# Editing a nanobody against a bacterial Mrr domain protein

The target is a bacterial protein containing a type IV restriction endonuclease Mrr domain, possibly shown only in part: MRIPMLTENDVIKFVCKQLEKEGFEISQQLNTSQVGIDIIAQSKSGSQCYVEAKGATSSKFWSSRFEKGFSKSQVKTHIGVALVAAFKVKDTYPEHESIIAIPNNDSHRQMVQSMRGPIKASGIKVWLISNDGRVDKFI

The starting binder is a 114-residue nanobody: QVQLVESGGGLVQAGGSLRLSCAASGSTSPFFLMGWYRQAPGKQRELVAAISISEDTYYADSVKGRFTLSRDNAKNTVYLQMNSLKPEDTAVYYCNVYSTEQYWGQGTQVTVSS

Modelled complex:
């Protein structure tokens, strides 16, 4: 039996739970059918987090029938789209947090790791999300 | 330690309804996946329905339109509403949850008489 993989909506749900645990209030949480920034949250001090999330699979179910994760090419495309969104956030809201949230697996981790220096220099954060909801603030 | 407590099984006539519940204890986080499997005598255990943390659902073709799965993350509990029950639904129903490991309930018997 293959290990289930997070969809984008699963990543969004876990990120929102982590932000609430850190004292943020969620002001926006979009699903995959909505246009806009996936998550917007505010701290008590008034700083804001803007999060773009990506999943490991488009499969919505535990069933082995929908078991295949994204290819390396798809992961590259998804992270590229997330970076465009994250850069636009930094251009529009330079004093607020711009975060990319992605599954904690080899393909996603390796892709962002290959660009770690430029991503960090841009002020963009990268969070890795595990199946138990644990968040690793990777960059 | 994660422990699963199932309830709601029993004997019902064809066309009737039952509601299964499974409460998980011993975890501080909601589970990524929660769901129900079933096993009839002489058959392999099969997935009946599953629901993710984002509340995406899966149903086996044999139960679509008759069974409804939901979860309450505050209570770490998953529910299976079974309507229009058929004798073919007779089985032991097992709660299953997953995060980094799988956990199984002890099973609850559902018997549908004609």
């Amino acid at each position: 039996m293959r290990i289930p993989m997070l969809t984008e909506n699963d990543v969004i749900k876990f990120v929102c739970k982590q932000l609430e645990k850190e004292g943020f209030e969620i002001s926006q949480q979009l699903n995959t059918s909505q246009v806009g920034i996936d998550i917007i949250a505010q701290s008590k001090s008034g700083s804001q987090c803007y999060v773009e999330a990506k999943g490991a699979t488009s499969s919505k179910f535990w069933s082995s029938r929908f078991e295949k994760g994204f290819s390396k090419s798809q992961v590259k495309t998804h992270i590229g789209v997330a970076l465009v969104a994250a850069f636009k956030v930094k251009d529009t809201y330079p004093e607020h947090e711009s975060i990319i949230a992605i599954p904690n697996n080899d393909s996603h981790r390796q892709m962002v790791q290959s660009m770690r220096g430029p991503i960090k220099a841009s002020g963009i954060k990268v969070w890795l999300i595990s199946n138990d909801g644990r968040v690793d603030k990777f960059i | 330690q994660v422990q699963l407590v199932e309830s709601g099984g029993g004997l019902v006539q064809a066309g009737g309804s039952l509601r299964l519940s499974c409460a998980a204890s011993g975890s501080t986080s909601p589970f990524f996946l929660m769901g129900w499997y079933r096993q009839a005598p002489g058959k392999q255990r099969e997935l009946v329905a599953a629901i993710s943390i984002s509340e995406d659902t899966y149903y086996a073709d044999s139960v679509k339109g008759r069974f409804t799965l939901s979860r309450d993350n505050a209570k770490n509990t998953v529910y299976l509403q079974m309507n229009s029950l058929k004798p073919e639904d007779t089985a032991v129903y097992y709660c299953n949850v997953y995060s980094t490991e799988q956990y199984w309930g002890q099973g609850t018997q559902v018997t549908v008489s004609s």

The site combines the target's N-terminal loop around P4, a helix carrying D10, K13 and F14, and loops around F61 and D132. The nanobody reaches it with all three of its binding loops, CDR1 to CDR3. Numbering runs sequentially along each chain, with no antibody scheme.

All structures and effects here come from computation, not experiment. Each mutant is built from, and compared with, the best design so far, called the baseline.

## 1. Positions 29, 53 and 54

Problem: How would S to G at position 29, I to V at 53 and S to G at 54 change the interaction with the target?

Solution: They are predicted to strengthen it greatly. In CDR2, V53 still rests against the target's D10, K13 and F14, though it lets go of K17. G54 hydrogen-bonds to D10 through its backbone. Binder D56 leaves target K60, gaining hydrogen bonds to T7 and N9 and a salt bridge with R65. CDR1's position 29 stays peripheral.

Smaller side chains may let CDR2 settle closer, but no edit can take sole credit. This mutant becomes the baseline.

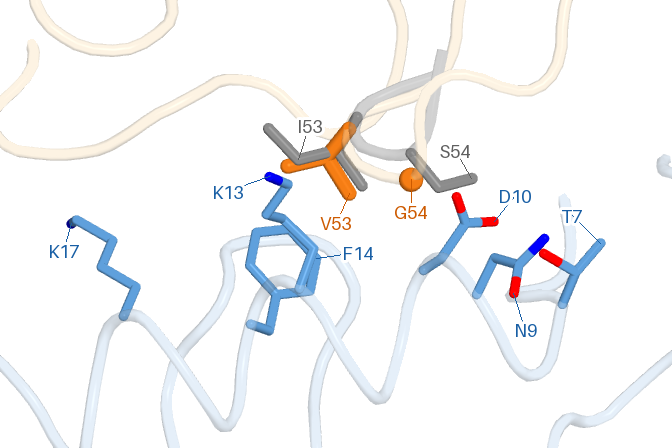
I to V at 53 and S to G at 54 near target N9, D10, K13 and F14, with old side chains gray, new ones orange and target residues blue. Each close-up shows one of several predicted models, with close polar atoms joined by dashes; the text goes by what most predictions agree on, which may be fewer bonds.

## 2. Positions 54 and 58

Problem: Is a mutant with G to H at position 54 and Y to F at 58 worth synthesizing for tighter binding?

Solution: No, it is predicted to bind far worse, and no reliable complex emerges. In the baseline, G54's backbone bonds to target D10 and Y58 leans on target W62. A histidine ring may not fit so near the helix, though the lost tyrosine hydroxyl could also matter.

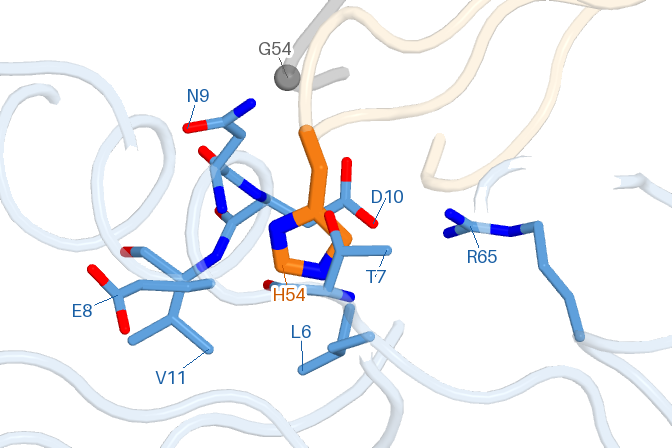
G to H at 54, overlaid on the baseline pose near target T7, N9 and D10.

## 3. Positions 29, 32 and 58

Problem: In which direction do G to A at position 29, F to Y at 32 and Y to V at 58 push binding?

Solution: Sharply downward, by prediction. CDR1's F32 nestles among the target's P4, M5, L6, D10 and N131. Tyrosine bonds to the P4 backbone and reaches F14 but loses M5 and D10, so its hydroxyl may displace the ring. V58 still meets target W62 with a smaller surface, and A29 only grazes target D132.

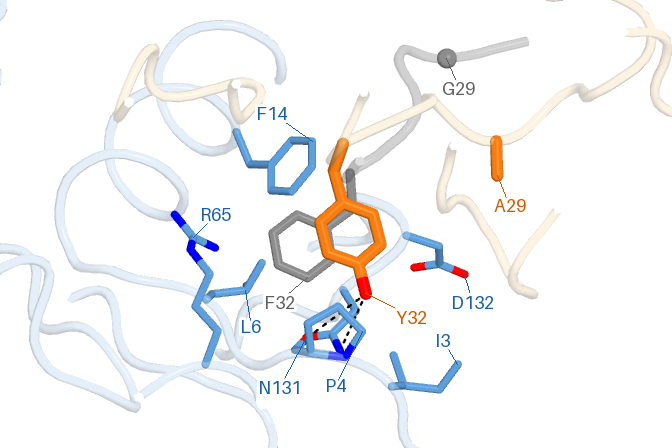
F to Y at 32 and G to A at 29, with target P4, L6, F14 and D132.

## 4. Position 50

Problem: What does A to V at position 50 do to the binder's affinity?

Solution: It raises the predicted affinity. This CDR2 residue touches target W62 both before and after. Valine's extra methyl groups probably cover more of that large, hydrophobic ring. V50 joins the baseline.

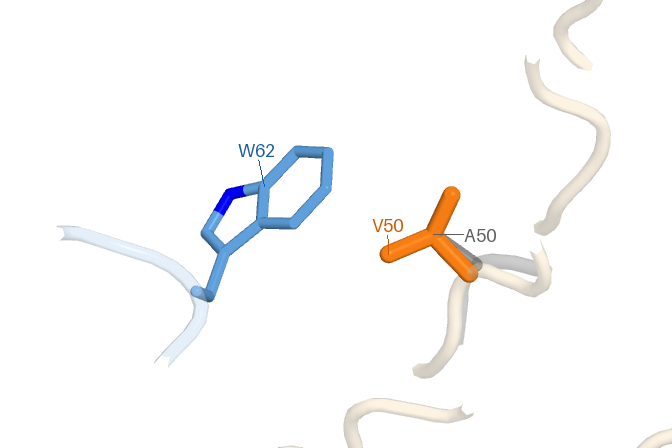
A to V at 50 beside target W62.

## 5. Positions 32 and 58

Problem: How would F to S at position 32 and Y to F at 58 change the interaction?

Solution: They are expected to weaken it greatly. S32 abandons the phenylalanine's pocket and touches only target F14. In the current baseline, Y58 lies along the target's S59, F61, W62 and R65, hydrogen-bonding to R65 and the S59 backbone. F58, lacking the hydroxyl, keeps only W62. A hydrogen bond from binder S52 to target R65 also disappears.

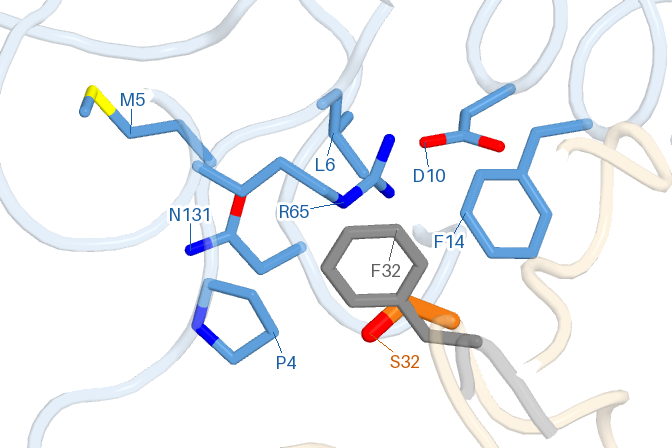
F to S at 32 among target P4, M5, L6 and F14.

## 6. Positions 52 and 56

Problem: Is a mutant with S to L at position 52 and D to V at 56 worth making?

Solution: No, predicted binding is far worse, and the model cannot place the nanobody with confidence. In the baseline, S52 bonds to target D10 and R65, while D56 engages T7, N9 and R65. Hydrophobic side chains cannot supply these bonds and would probably leave polar target groups buried without partners.

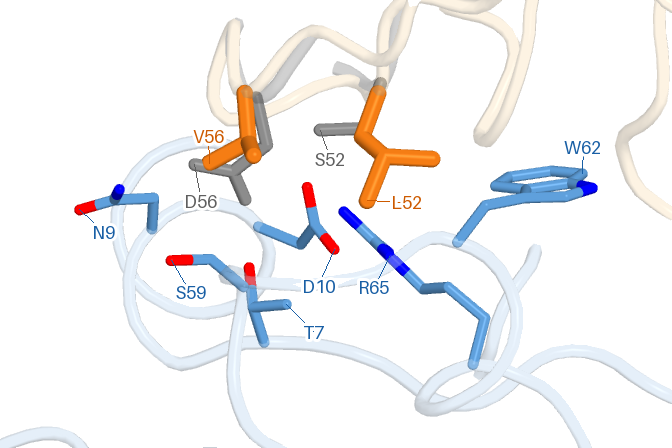
S to L at 52 and D to V at 56, overlaid on the baseline pose near target T7, N9, D10 and R65.

## 7. Positions 54 and 98

Problem: Which way do G to D at position 54 and Y to F at 98 push binding?

Solution: Steeply downward in the prediction, with no dependable pose. Aspartate would add bulk and negative charge beside the target's acidic D10, a plausible cause. CDR3's Y98, which lies against target M1 and P4, loses its hydroxyl too, so the cause is not isolated.

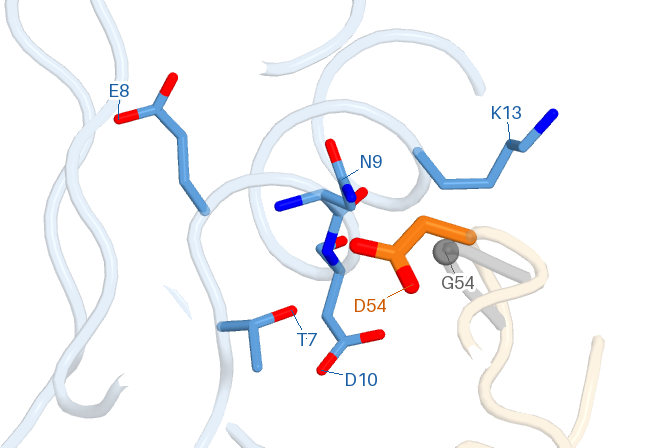
G to D at 54, overlaid on the baseline pose near target E8, N9 and D10.

## 8. Position 100

Problem: What does T to R at position 100 do to affinity?

Solution: It lowers the computed affinity a great deal. CDR3's T100 simply touches target D132. Arginine forms a salt bridge there but also approaches the target's positive R134. Elsewhere, binder F32 loses M5, L33 trades W62 for F61, and S52 loses its bond to R65. The new bridge apparently cannot offset these changes.

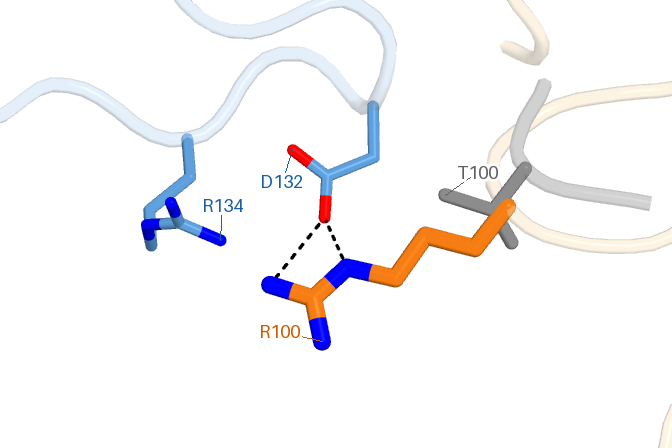
T to R at 100 beside target D132 and R134.

## 9. Positions 32 and 100

Problem: How would F to V at position 32 and T to E at 100 change the interaction?

Solution: They are predicted to weaken it. V32, like serine, reaches only target F14. E100 mirrors the arginine case, pairing with target R134 while sitting near the like-charged D132, and binder S99 loses touch with D132. Either charge at 100 meets both a partner and a source of repulsion.

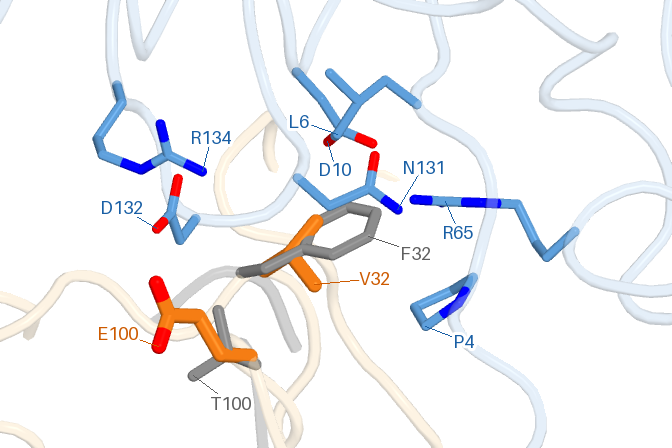
F to V at 32 and T to E at 100, with target P4, L6, D132 and R134.

## 10. Positions 32 and 56

Problem: Is a mutant with F to S at position 32 and D to T at 56 worth synthesizing?

Solution: No, it is expected to bind far worse, and its placement is uncertain. Serine removes the ring that sits by target P4 and L6. Threonine can hydrogen-bond but lacks the charge for D56's salt bridge with target R65. Either loss could be responsible.

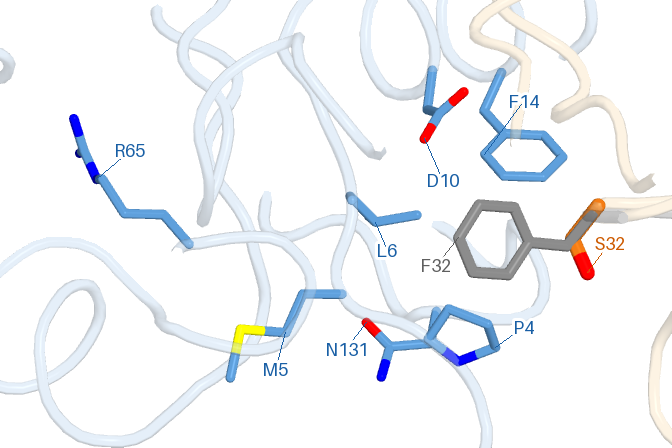
F to S at 32 near target P4, M5, L6 and D10.

## 11. Position 53

Problem: In which direction does V to I at position 53 push binding?

Solution: Strongly downward, according to the model. Restoring isoleucine keeps the same target neighbors, D10, K13 and F14, yet binder S52 loses its bond to R65. One extra carbon may nudge CDR2 out of place, which suggests valine contributed to the first mutant's gain.

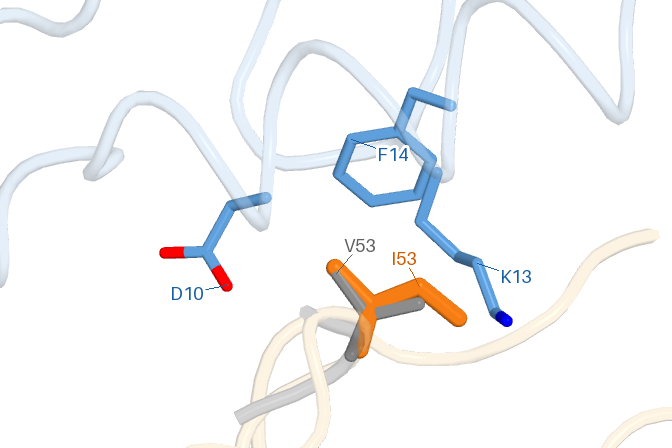
V to I at 53 against target D10, K13 and F14.

## 12. Positions 32, 58 and 98

Problem: What do F to W at position 32, Y to R at 58 and Y to V at 98 do to affinity?

Solution: They lower the predicted affinity substantially. W32 adds contact with target I3 and F14 and a hydrogen bond to D10. However, R58 moves toward target S63 and S64, giving up tyrosine's bonds, and V98 makes no lasting contact. Binder S52 and D56 both lose their polar links to target R65.

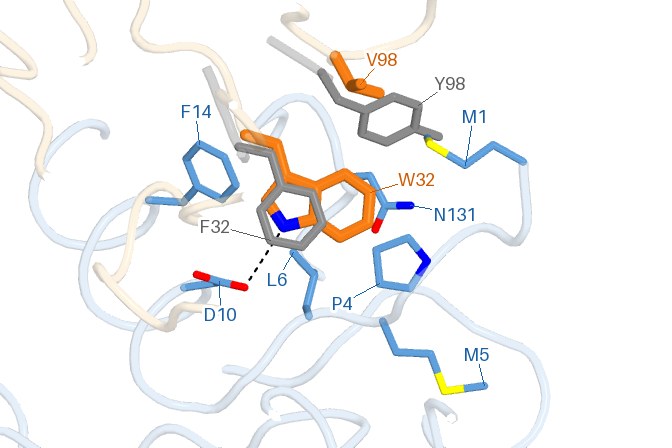
F to W at 32 and Y to V at 98, with target M1, P4, L6 and D10.

## 13. Positions 32, 52 and 58

Problem: How would F to L at position 32, S to I at 52 and Y to F at 58 change the interaction?

Solution: They are predicted to weaken it severely, leaving no trustworthy pose. The mutant gives up the aromatic ring beside target P4 and the hydroxyls at 52 and 58, both of which bond to target R65. Their separate costs are unknown.

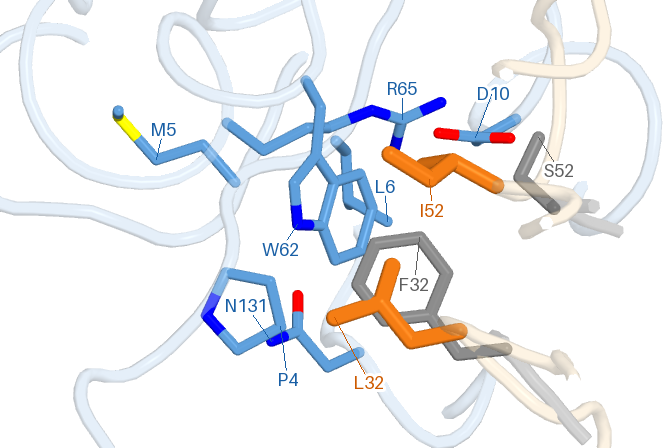
F to L at 32 and S to I at 52, overlaid on the baseline pose near target P4, D10 and R65.

## 14. Positions 98 and 102

Problem: Is a mutant with Y to W at position 98 and Q to L at 102 worth making?

Solution: No, its modelled binding is far worse. Both original CDR3 residues touch target M1. W98 keeps only P4, and L102 finds no stable partner. Losing hold of the target's N-terminus may contribute, though these modest contact changes hardly explain so large a drop.

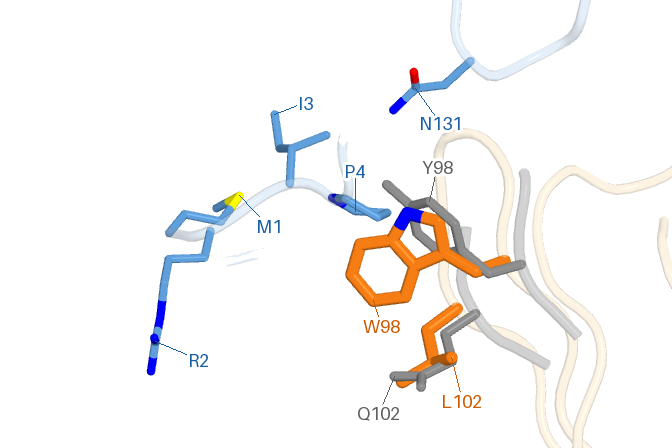
Y to W at 98 and Q to L at 102 near target M1, I3 and P4.

## 15. Position 56

Problem: Which way does D to Q at position 56 push binding?

Solution: Far downward, by prediction. Glutamine hydrogen-bonds to target T7 and D10 and removes the like-charge pairing with D10. But it forfeits the N9 bond and the R65 salt bridge, and binder S52 also loses its R65 bond. Aspartate's charge and short reach seem worth the nearby repulsion.

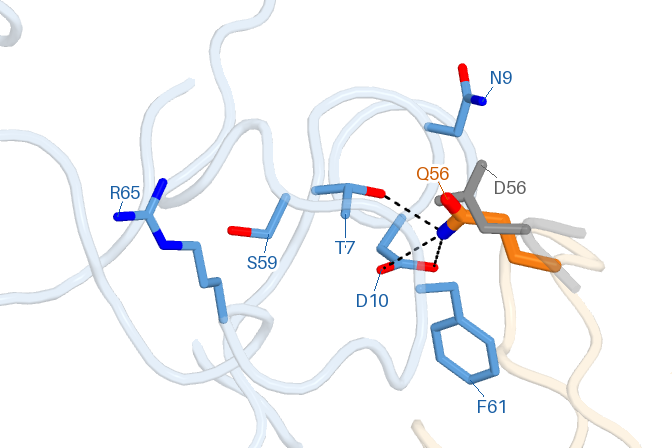
D to Q at 56 among target T7, N9, D10, F61 and R65.

## 16. Positions 50, 54 and 98

Problem: What do V to A at position 50, G to S at 54 and Y to L at 98 do to affinity?

Solution: Expected affinity falls steeply, and the nanobody shifts on the target. A50 and its binder neighbor L33 leave target W62 for F61. S54 bonds to target D10, but the bonds from S52 to R65 and D56 to T7 vanish. L98 keeps P4 and loses M1. Undoing two earlier edits plausibly unseats CDR2.

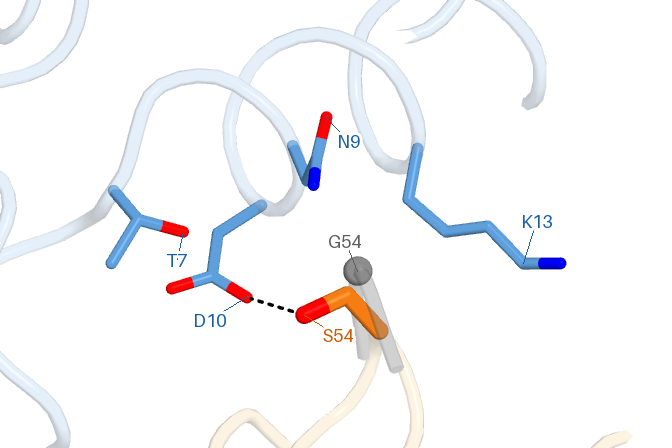
G to S at 54 near target T7, N9, D10 and K13.

## 17. Positions 98 and 100

Problem: How would Y to W at position 98 and T to S at 100 change the interaction?

Solution: They are predicted to strengthen it. W98 trades target M1 for I3 while keeping P4, and S100 only brushes target N131 and D132. The broad ring may suit this hydrophobic stretch, but W98 also appears in mutant 14, so the result seems to depend on its companions. Both edits enter the baseline.

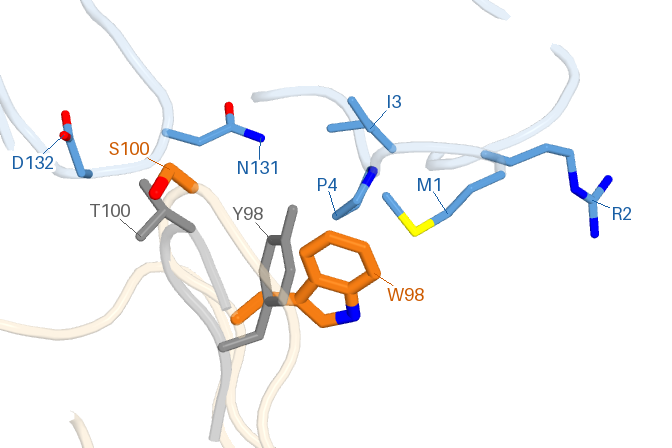
Y to W at 98 and T to S at 100, with target I3, P4, N131 and D132.

## 18. Position 32

Problem: Is the F to W mutant at position 32 worth synthesizing?

Solution: No, it is predicted to bind far worse. Tryptophan keeps phenylalanine's target contacts, adding F14 and a hydrogen bond to D10. Yet binder S52 and D56 lose their polar links to R65, and Y58 loses its bond to the S59 backbone. The larger ring probably levers CDR2 out of position.

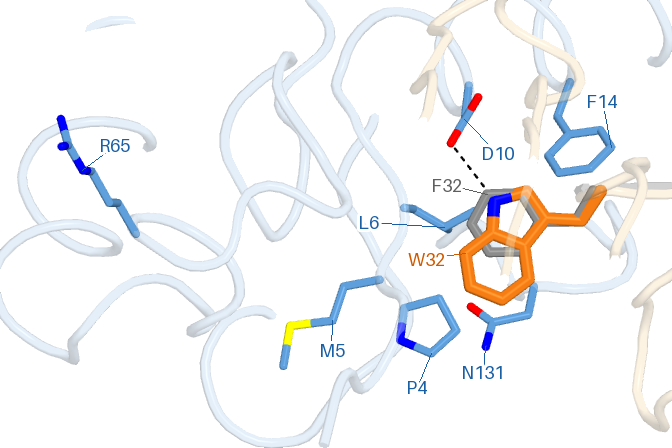
F to W at 32 among target P4, L6, D10, F14 and R65.

## What this target wants

The best design is mutant 17, which carries G29, V50, V53, G54, W98 and S100. Its complex is modelled confidently, and its predicted binding is far better than the start's.

Its sequence is: QVQLVESGGGLVQAGGSLRLSCAASGSTGPFFLMGWYRQAPGKQRELVAVISVGEDTYYADSVKGRFTLSRDNAKNTVYLQMNSLKPEDTAVYYCNVWSSEQYWGQGTQVTVSS

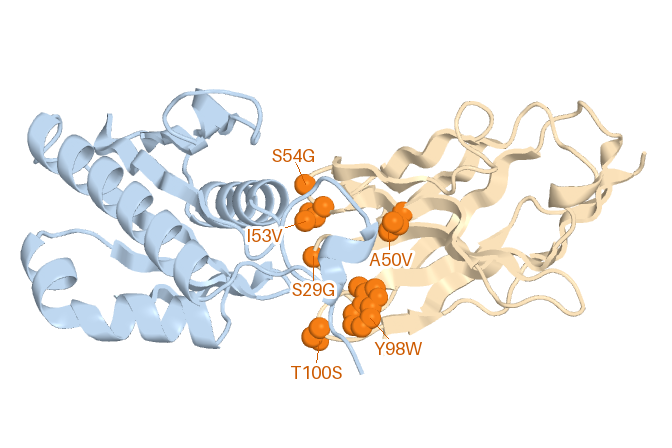
The final complex, with the target pale blue, the binder pale orange and side chains that differ from the start as orange spheres.

The predictions favor a compact, polar center in CDR2. Binder S52 bonds to target D10 and R65, D56 engages T7, N9 and R65, and Y58 bonds to S59 and R65. Valine at 53 and glycine at 54 appear to leave room for this network.

Around it, they favor closely fitted hydrophobic groups: F32 by the target's P4, M5 and L6, and V50 joining L33 and L47 against target W62. In CDR3, W98 on target I3 and P4 is favored together with a small, neutral S100, while S99 rests on target D132.

They argue against added bulk at 53 or 54, hydrophobic residues at 52, a neutral residue at 56, a charge at 100, and replacing F32 or Y58, although several of these are tested only in combination. Above all, new local contacts repeatedly fail to improve predicted binding when CDR2's bonds to target R65 are lost.